The target is a lithostathine-like protein from Decapoda.

Target sequence: MKFLVLLTIVASTSCNRYGSGGSPTGPHNPLPPGCKQTSQNVDFILNGSEYHYSWCHDGNQIYSHSEANQYCARLGTGWQGVSIGSIAEDQFISSVIGSHALKYIWTSGTKTYSGWRWQSGEPFLFLNWSSTGADGNPQPDNREGNNEACHAVLNNFYNDGIKWHDIACHHNKPIICERASGSGYQG

Starting binder: NKKERKKMKEILEILQMMALMLLQMFQKLRQDSGGDEGAEEIIEEIQEMIDQLQEIIQMLQQMLEQ

Predicted complex (target, then binder):
Amino acid sequence: MKFLVLLTIVASTSCNRYGSGGSPTGPHNPLPPGCKQTSQNVDFILNGSEYHYSWCHDGNQIYSHSEANQYCARLGTGWQGVSIGSIAEDQFISSVIGSHALKYIWTSGTKTYSGWRWQSGEPFLFLNWSSTGADGNPQPDNREGNNEACHAVLNNFYNDGIKWHDIACHHNKPIICERASGSGYQG
Amino acid sequence: NKKERKKMKEILEILQMMALMLLQMFQKLRQDSGGDEGAEEIIEEIQEMIDQLQEIIQMLQQMLEQ
Repeated sequence: MKFLVLLTIVASTSCNRYGSGGSPTGPHNPLPPGCKQTSQNVDFILNGSEYHYSWCHDGNQIYSHSEANQYCARLGTGWQGVSIGSIAEDQFISSVIGSHALKYIWTSGTKTYSGWRWQSGEPFLFLNWSSTGADGNPQPDNREGNNEACHAVLNNFYNDGIKWHDIACHHNKPIICERASGSGYQG
Repeated sequence: NKKERKKMKEILEILQMMALMLLQMFQKLRQDSGGDEGAEEIIEEIQEMIDQLQEIIQMLQQMLEQ
């Protein structure tokens, strides 16, 4: 029965039940653009991960890098700042930034003495560093000095599209949080 | 059985790809339209489709966890 409902819904997504004949009343809720009304922490599910957009739930608050990642941890067990480990995940994060008209987000990425790392421990192998920055230099460039750098995704700041940059960790940004769907997911 | 679970995983992969494609269309329409009222109506329809796909995806993931 559930499989028949699934196939019917997919086949009828172009049906008049969605987005047609709607009442013009009350379309302007107070939520930021792209956010939906929900009490749940999960805003999107992709490839076995659950994602949370801080700005949809916290009154559009902005945080230092460490505070943003602490925000994710406070959501509950398994939540942490996003780790971008594949082109598919990077495209998803970029689409969220673009569709919500955001300037930037923090991730869990930090530079250590041994290189860049994600809080998840996932290898820092997939890369989307911008080929340019404020001075036209490839990223990361540690332009803001000798401080430990933090990983952010910026929205077309240098006509470079939505790309990774190293940013001083005290700057304030919203964050995307991520949690793996529960153990035993594959049965 | 294994055959049914494999089919559900394939469907899940397809639905996740569709949801990502719709989100990318949403991004492009918002960037290109500059707030045009006609585009806003289409954007709302795309958002509703994404929401419905996400509900189906969640249901399938829960079934696969069983």

Every structure and binding outcome here comes from a computed prediction, and none has been measured.

The first variant, L23D/Q24M, is predicted to form a less stable interface than the starting design, which remains the incumbent. Both substitutions lie in the binder's first helix. Neither design can be placed reliably on the target, so contacts cannot explain the difference.

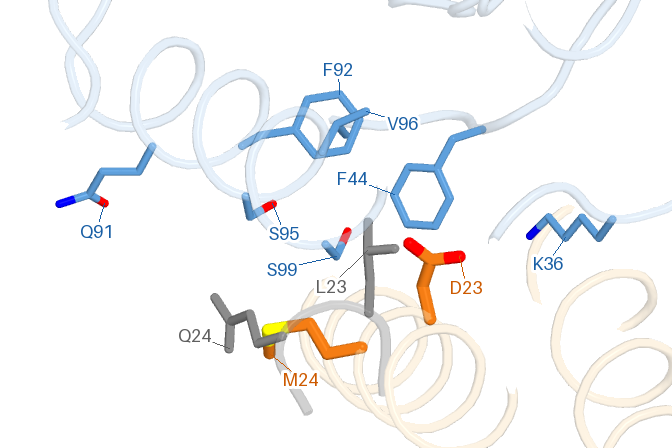
L23D/Q24M is shown with old side chains in gray, new ones in orange, and target residues including F44, F92 and S95 in blue. Dashes in these pictures mark polar contacts in a single prediction; a bond that most other predictions lack is treated as absent in the text.

With L20F/Q27A, predicted affinity rises sharply, and this variant becomes the incumbent. The first helix now has a defined seat: its F20 rests against target L46, Q91 and F92, and its A27 against target S95, G98 and S99. An aromatic ring plausibly covers the largely hydrophobic patch better than leucine, while a small alanine may let the helix come closer. Either substitution could account for the gain.

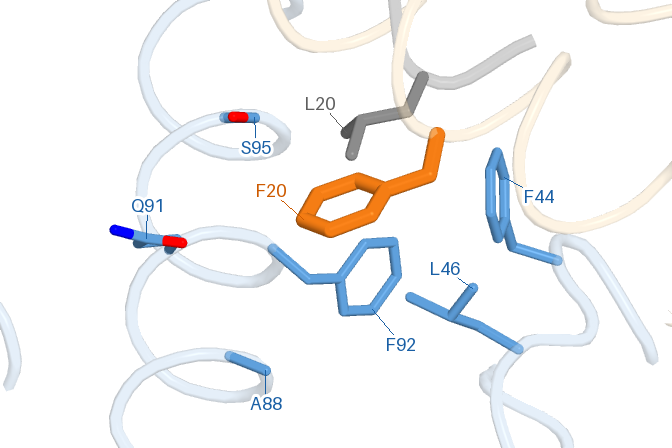
L20F is shown among target F44, L46, A88, Q91, F92 and S95.

Adding K3E/Q24M/D36T gives a far weaker predicted binder than the incumbent, with no dependable placement. Beforehand, binder K3 and the loop residue D36 make no lasting contact, and Q24 only grazes target Q91 and S95. These contacts do not explain so large a loss.

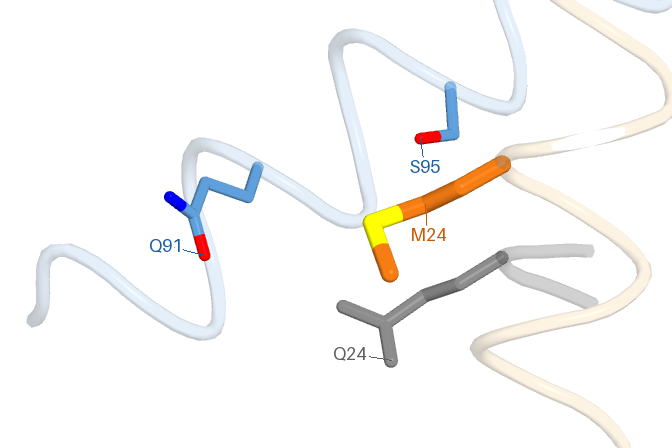
Q24M is shown beside target Q91 and S95.

For Q52F/E55I/Q61L, in the second helix, binding is expected to fall far below the incumbent's. Binder L61 lies against target I45, as the glutamine did, while F52 and I55 find no consistent partner. Elsewhere, binder D51 loses target K36, and binder E65 loses both a hydrogen bond to the target's G182 backbone and its proximity to the like-charged target E50. The added hydrophobic surface seems to buy no new packing.

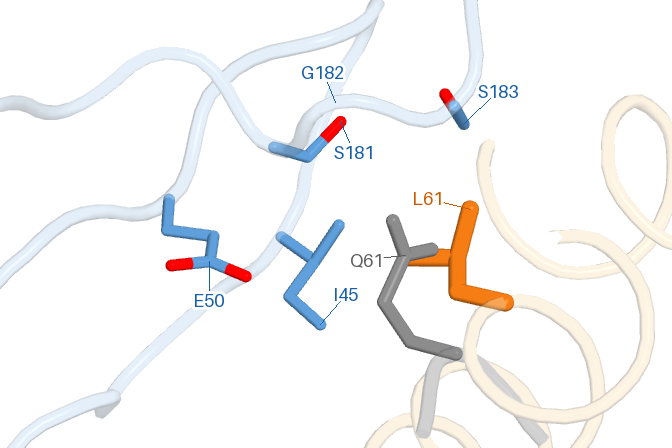
Q61L is shown with target I45, E50, S181, G182 and S183.

The modelled interface after F26Y/A27L/M49S is much less stable, and the binder no longer has a clear seat. In the incumbent, F26 touches target G34 and S99, A27 sits against the target helix at S95, G98 and S99, and M49 brushes target L7. Larger side chains at 26 and 27 may crowd this close approach, though no substitution is tested alone.

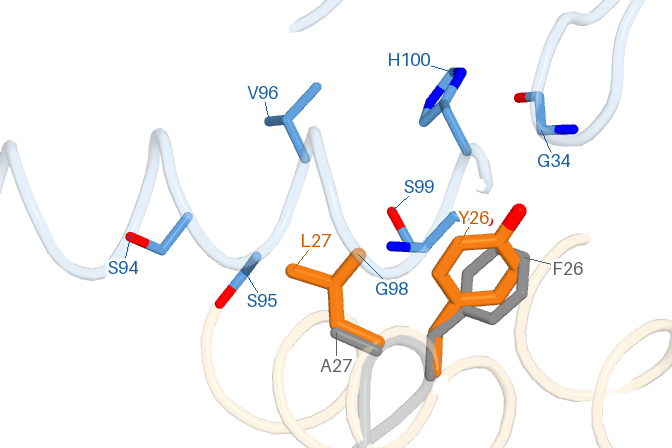
A27L and F26Y are laid onto the incumbent's pose, near target G34, S95, G98 and S99.

Predicted affinity holds about level with I43M/Q52M, and the incumbent stays. Neither methionine engages the target, and of the residues they replace, only Q52 has even a glancing contact, with target T13. Contacts between binder A19 and target F44, and between binder F26 and target G34, disappear at little apparent cost.

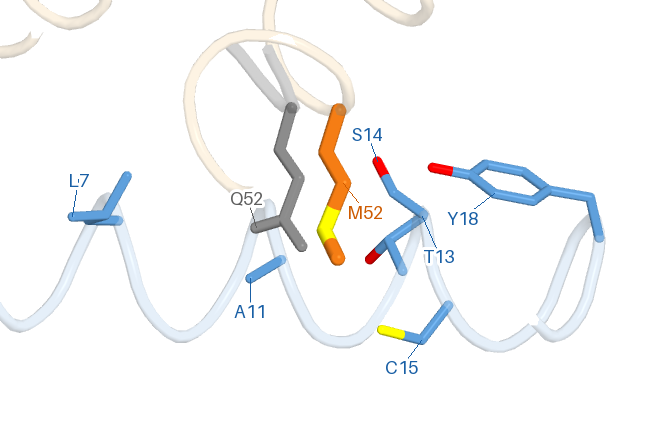
Q52M is shown with target residues including L7, A11 and T13.

The binder with I57W/E65H is a far weaker hit in the predictions and cannot be placed with confidence. The incumbent's I57 leans on target I45, where tryptophan may be too bulky. Its E65 sits near the like charge of target E50, but also hydrogen-bonds to the backbone of target G182. Any relief from removing that repulsion is apparently outweighed.

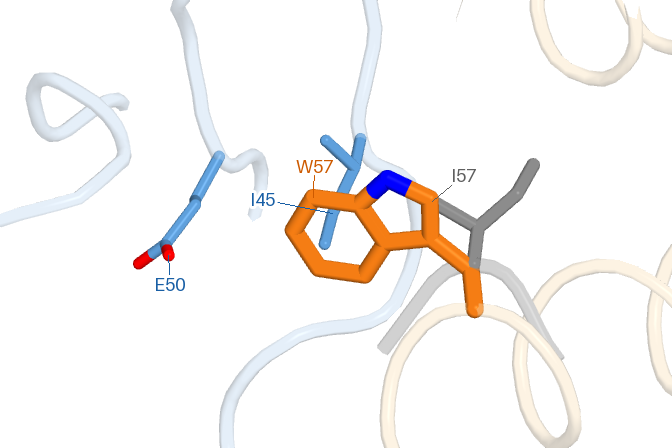
I57W is laid onto the incumbent's pose, beside target I45 and E50.

With L12I/E13D/F26S, binding is expected to increase, and these substitutions join L20F/Q27A in the new incumbent. Binder positions 12 and 13 stay off the interface. At 26, a ring lying against target G34 and S99 gives way to a small hydroxyl side chain that hydrogen-bonds to S99. Binder L23 also gains target V96, and binder E65 is no longer close to target E50. Serine plausibly suits this polar spot and lets the helix settle, although its effect is not isolated.

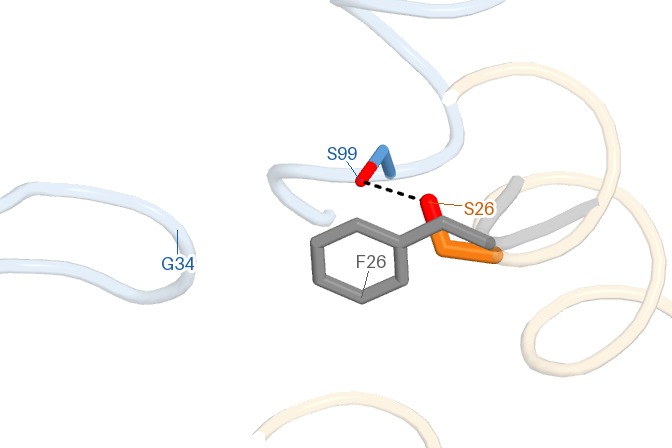
F26S is shown with target G34 and S99.

After I50M/I57E/Q58E, the computed interface is much less stable. Binder I50 had been seated on target F44, and I57 and Q58 on target I45. Now M50 and E57 only skim those partners, and E58 skims target Q40. The binder moves, and its Q54 trades target F44 and the I45 backbone for a hydrogen bond to target K36. Two carboxylates are probably poor neighbours for a hydrophobic isoleucine.

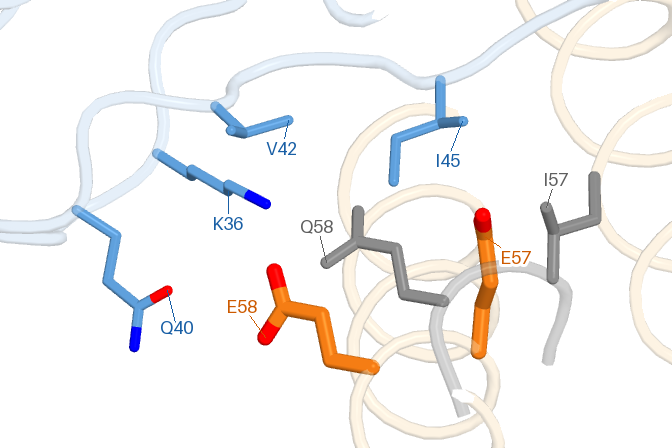
I57E and Q58E are shown with target K36, Q40, V42 and I45.

As a result of F20L/R30L, predicted affinity drops steeply. Binder L20 keeps target F92 but misses L46 and Q91. Binder L30 still touches target A101 but cannot make arginine's hydrogen bond to the target's S99 backbone. The binder repositions, and its S26 loses its own bond to S99. Both reduced coverage and lost polar anchoring may contribute.

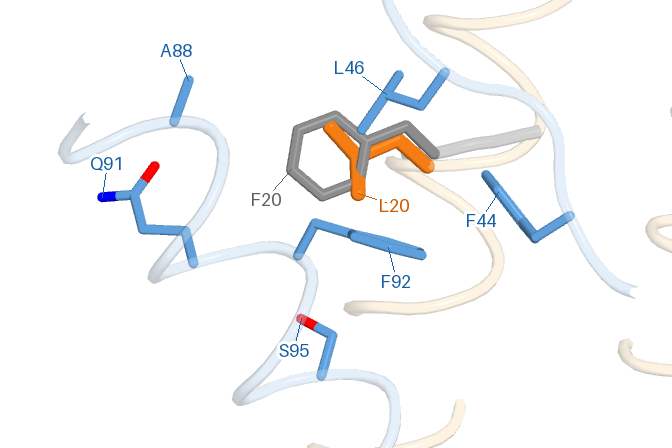
F20L is shown among target residues including L46, Q91 and F92.

Q24M/Q52E/Q62E gives a predicted hit comparable to the incumbent and is not carried forward. Binder positions 52 and 62 have no regular partner before or after, and position 24 goes from brushing target Q91 and S95 to brushing S95 alone. These peripheral sites seem tolerant, which suggests that Q24M need not have caused the earlier losses.

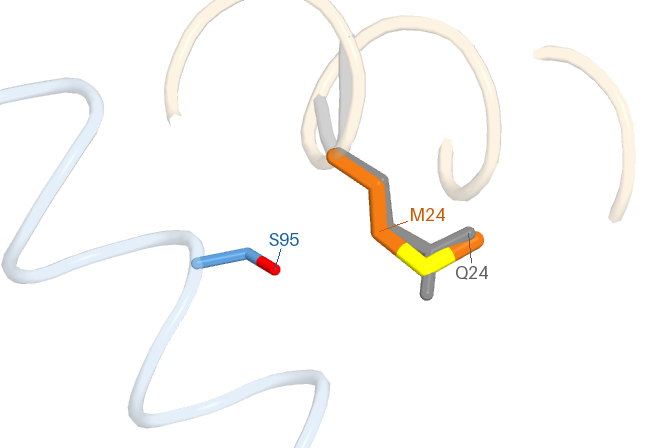
Q24M is shown beside target S95, with the old binder laid onto the new pose.

For L23Q/Q24T/Q54V, binding is expected to decrease greatly. Binder Q23 keeps leucine's target neighbours, F44, F92, S95 and V96, and even adds hydrogen bonds to S95 and S99, while T24 stays marginal. Binder V54 touches target D43, F44 and I45 but gives up glutamine's bond to the I45 backbone. The binder's position changes, and its S26 lets go of target S99. The new hydrogen bonds may not repay the cost of burying an amide among hydrophobic residues and breaking existing bonds.

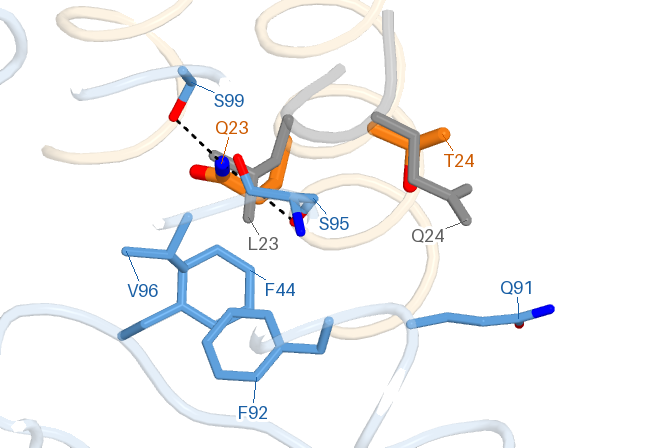
L23Q and Q24T are shown with target F44, Q91, F92, S95, V96 and S99.

The interface after Q16E/F20S/Q54N is predicted to be less stable, with the binder sitting differently. Binder E16 keeps target L46 and the bond to the N47 backbone but loses I45. Binder N54 retains glutamine's contacts and adds a bond to the target's D43 backbone. The likeliest cost is at binder position 20, where serine only grazes target F44 and L46 in place of the ring's broad contact.

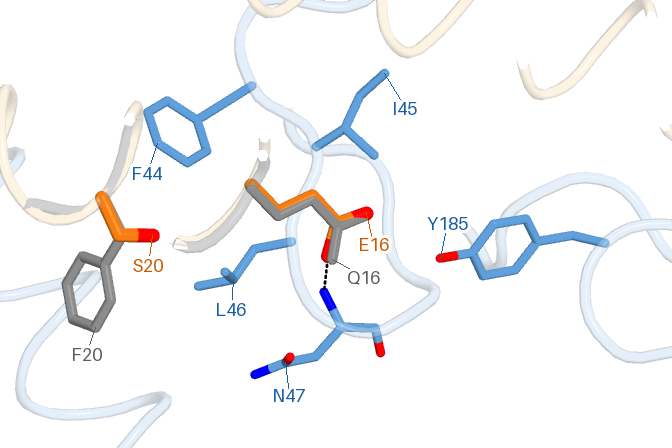
Q16E and F20S are shown near target F44, I45, L46 and N47, with the old binder laid onto the new pose.

Predicted affinity is about unchanged by Q16A/E45M/I46L, so the incumbent stands. Binder A16 still meets target L46 but loses I45 and the N47 backbone bond, while binder positions 45 and 46 remain off the interface. Binder L23 gains target S99, and binder Q61 loses target I45. The hydrogen bond from position 16 appears dispensable here.

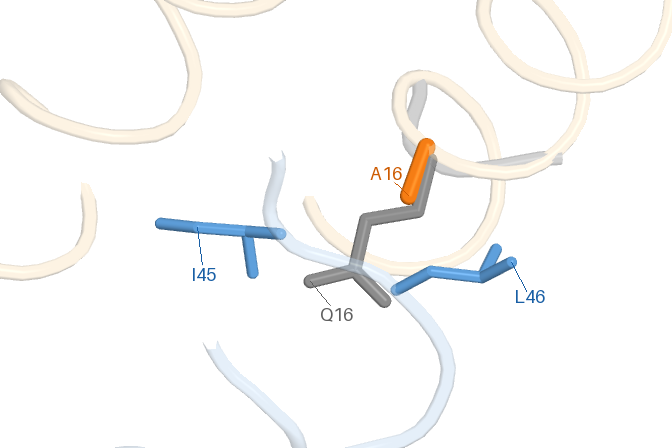
Q16A is shown with target I45 and L46, with the old binder laid onto the new pose.

The Q16I/F20E/L23R variant is a far weaker predicted binder, with no reliable binding position. In the incumbent, these three positions together cover target F44, I45, L46, F92 and V96. Placing charges at 20 and 23 probably demands that they shed water against a nonpolar surface that offers little in return.

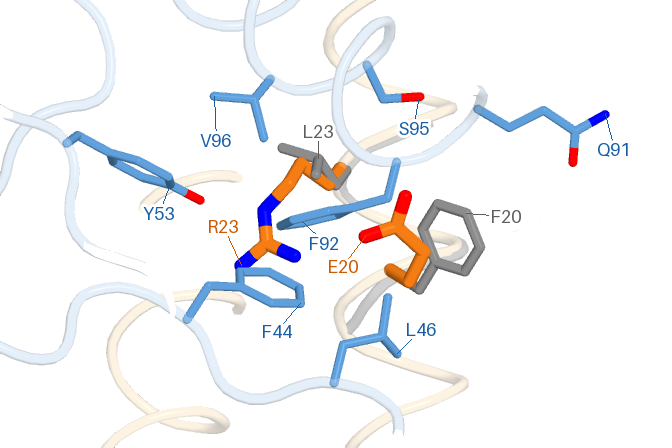
F20E and L23R are laid onto the incumbent's pose, among target residues including F44, L46, F92 and V96.

The best design overall carries L12I/E13D/L20F/F26S/Q27A. It has a confidently modelled interface and is predicted to bind far better than the start.

Final binder: NKKERKKMKEIIDILQMMAFMLLQMSAKLRQDSGGDEGAEEIIEEIQEMIDQLQEIIQMLQQMLEQ

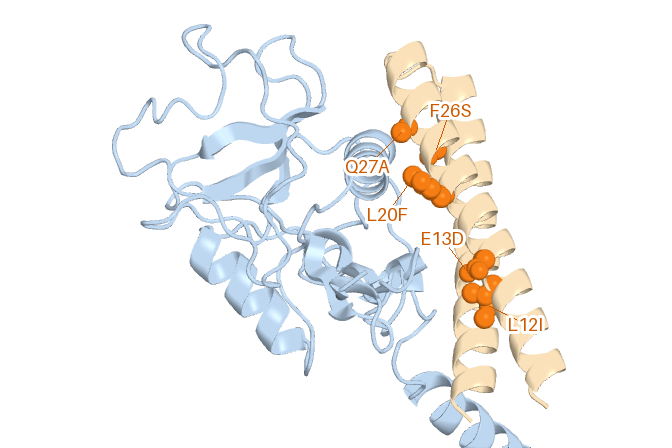
The final complex is shown with the target in pale blue, the binder in pale orange, and side chains that differ from the start as orange spheres.

Against this target, the predictions favor a hydrophobic centre on the binder's first helix: phenylalanine at 20 and leucine at 23, covering target F44, L46, F92 and V96. Around target S99, they favor small binder residues, serine at 26 and alanine at 27, with a hydrogen-bond donor such as arginine at 30. On the second helix, they favor isoleucines at 50 and 57 against target F44 and I45, and an amide at 54 that reaches the I45 backbone. Binder positions 16 and 24 look more forgiving.

Because the substitutions come in groups, each of these preferences is an inference. The predictions argue against polar or charged residues at binder positions 20 and 23, acids at 57 and 58, and extra bulk at 26, 27 or 57. They show no benefit from adding hydrophobic residues that never reach the target.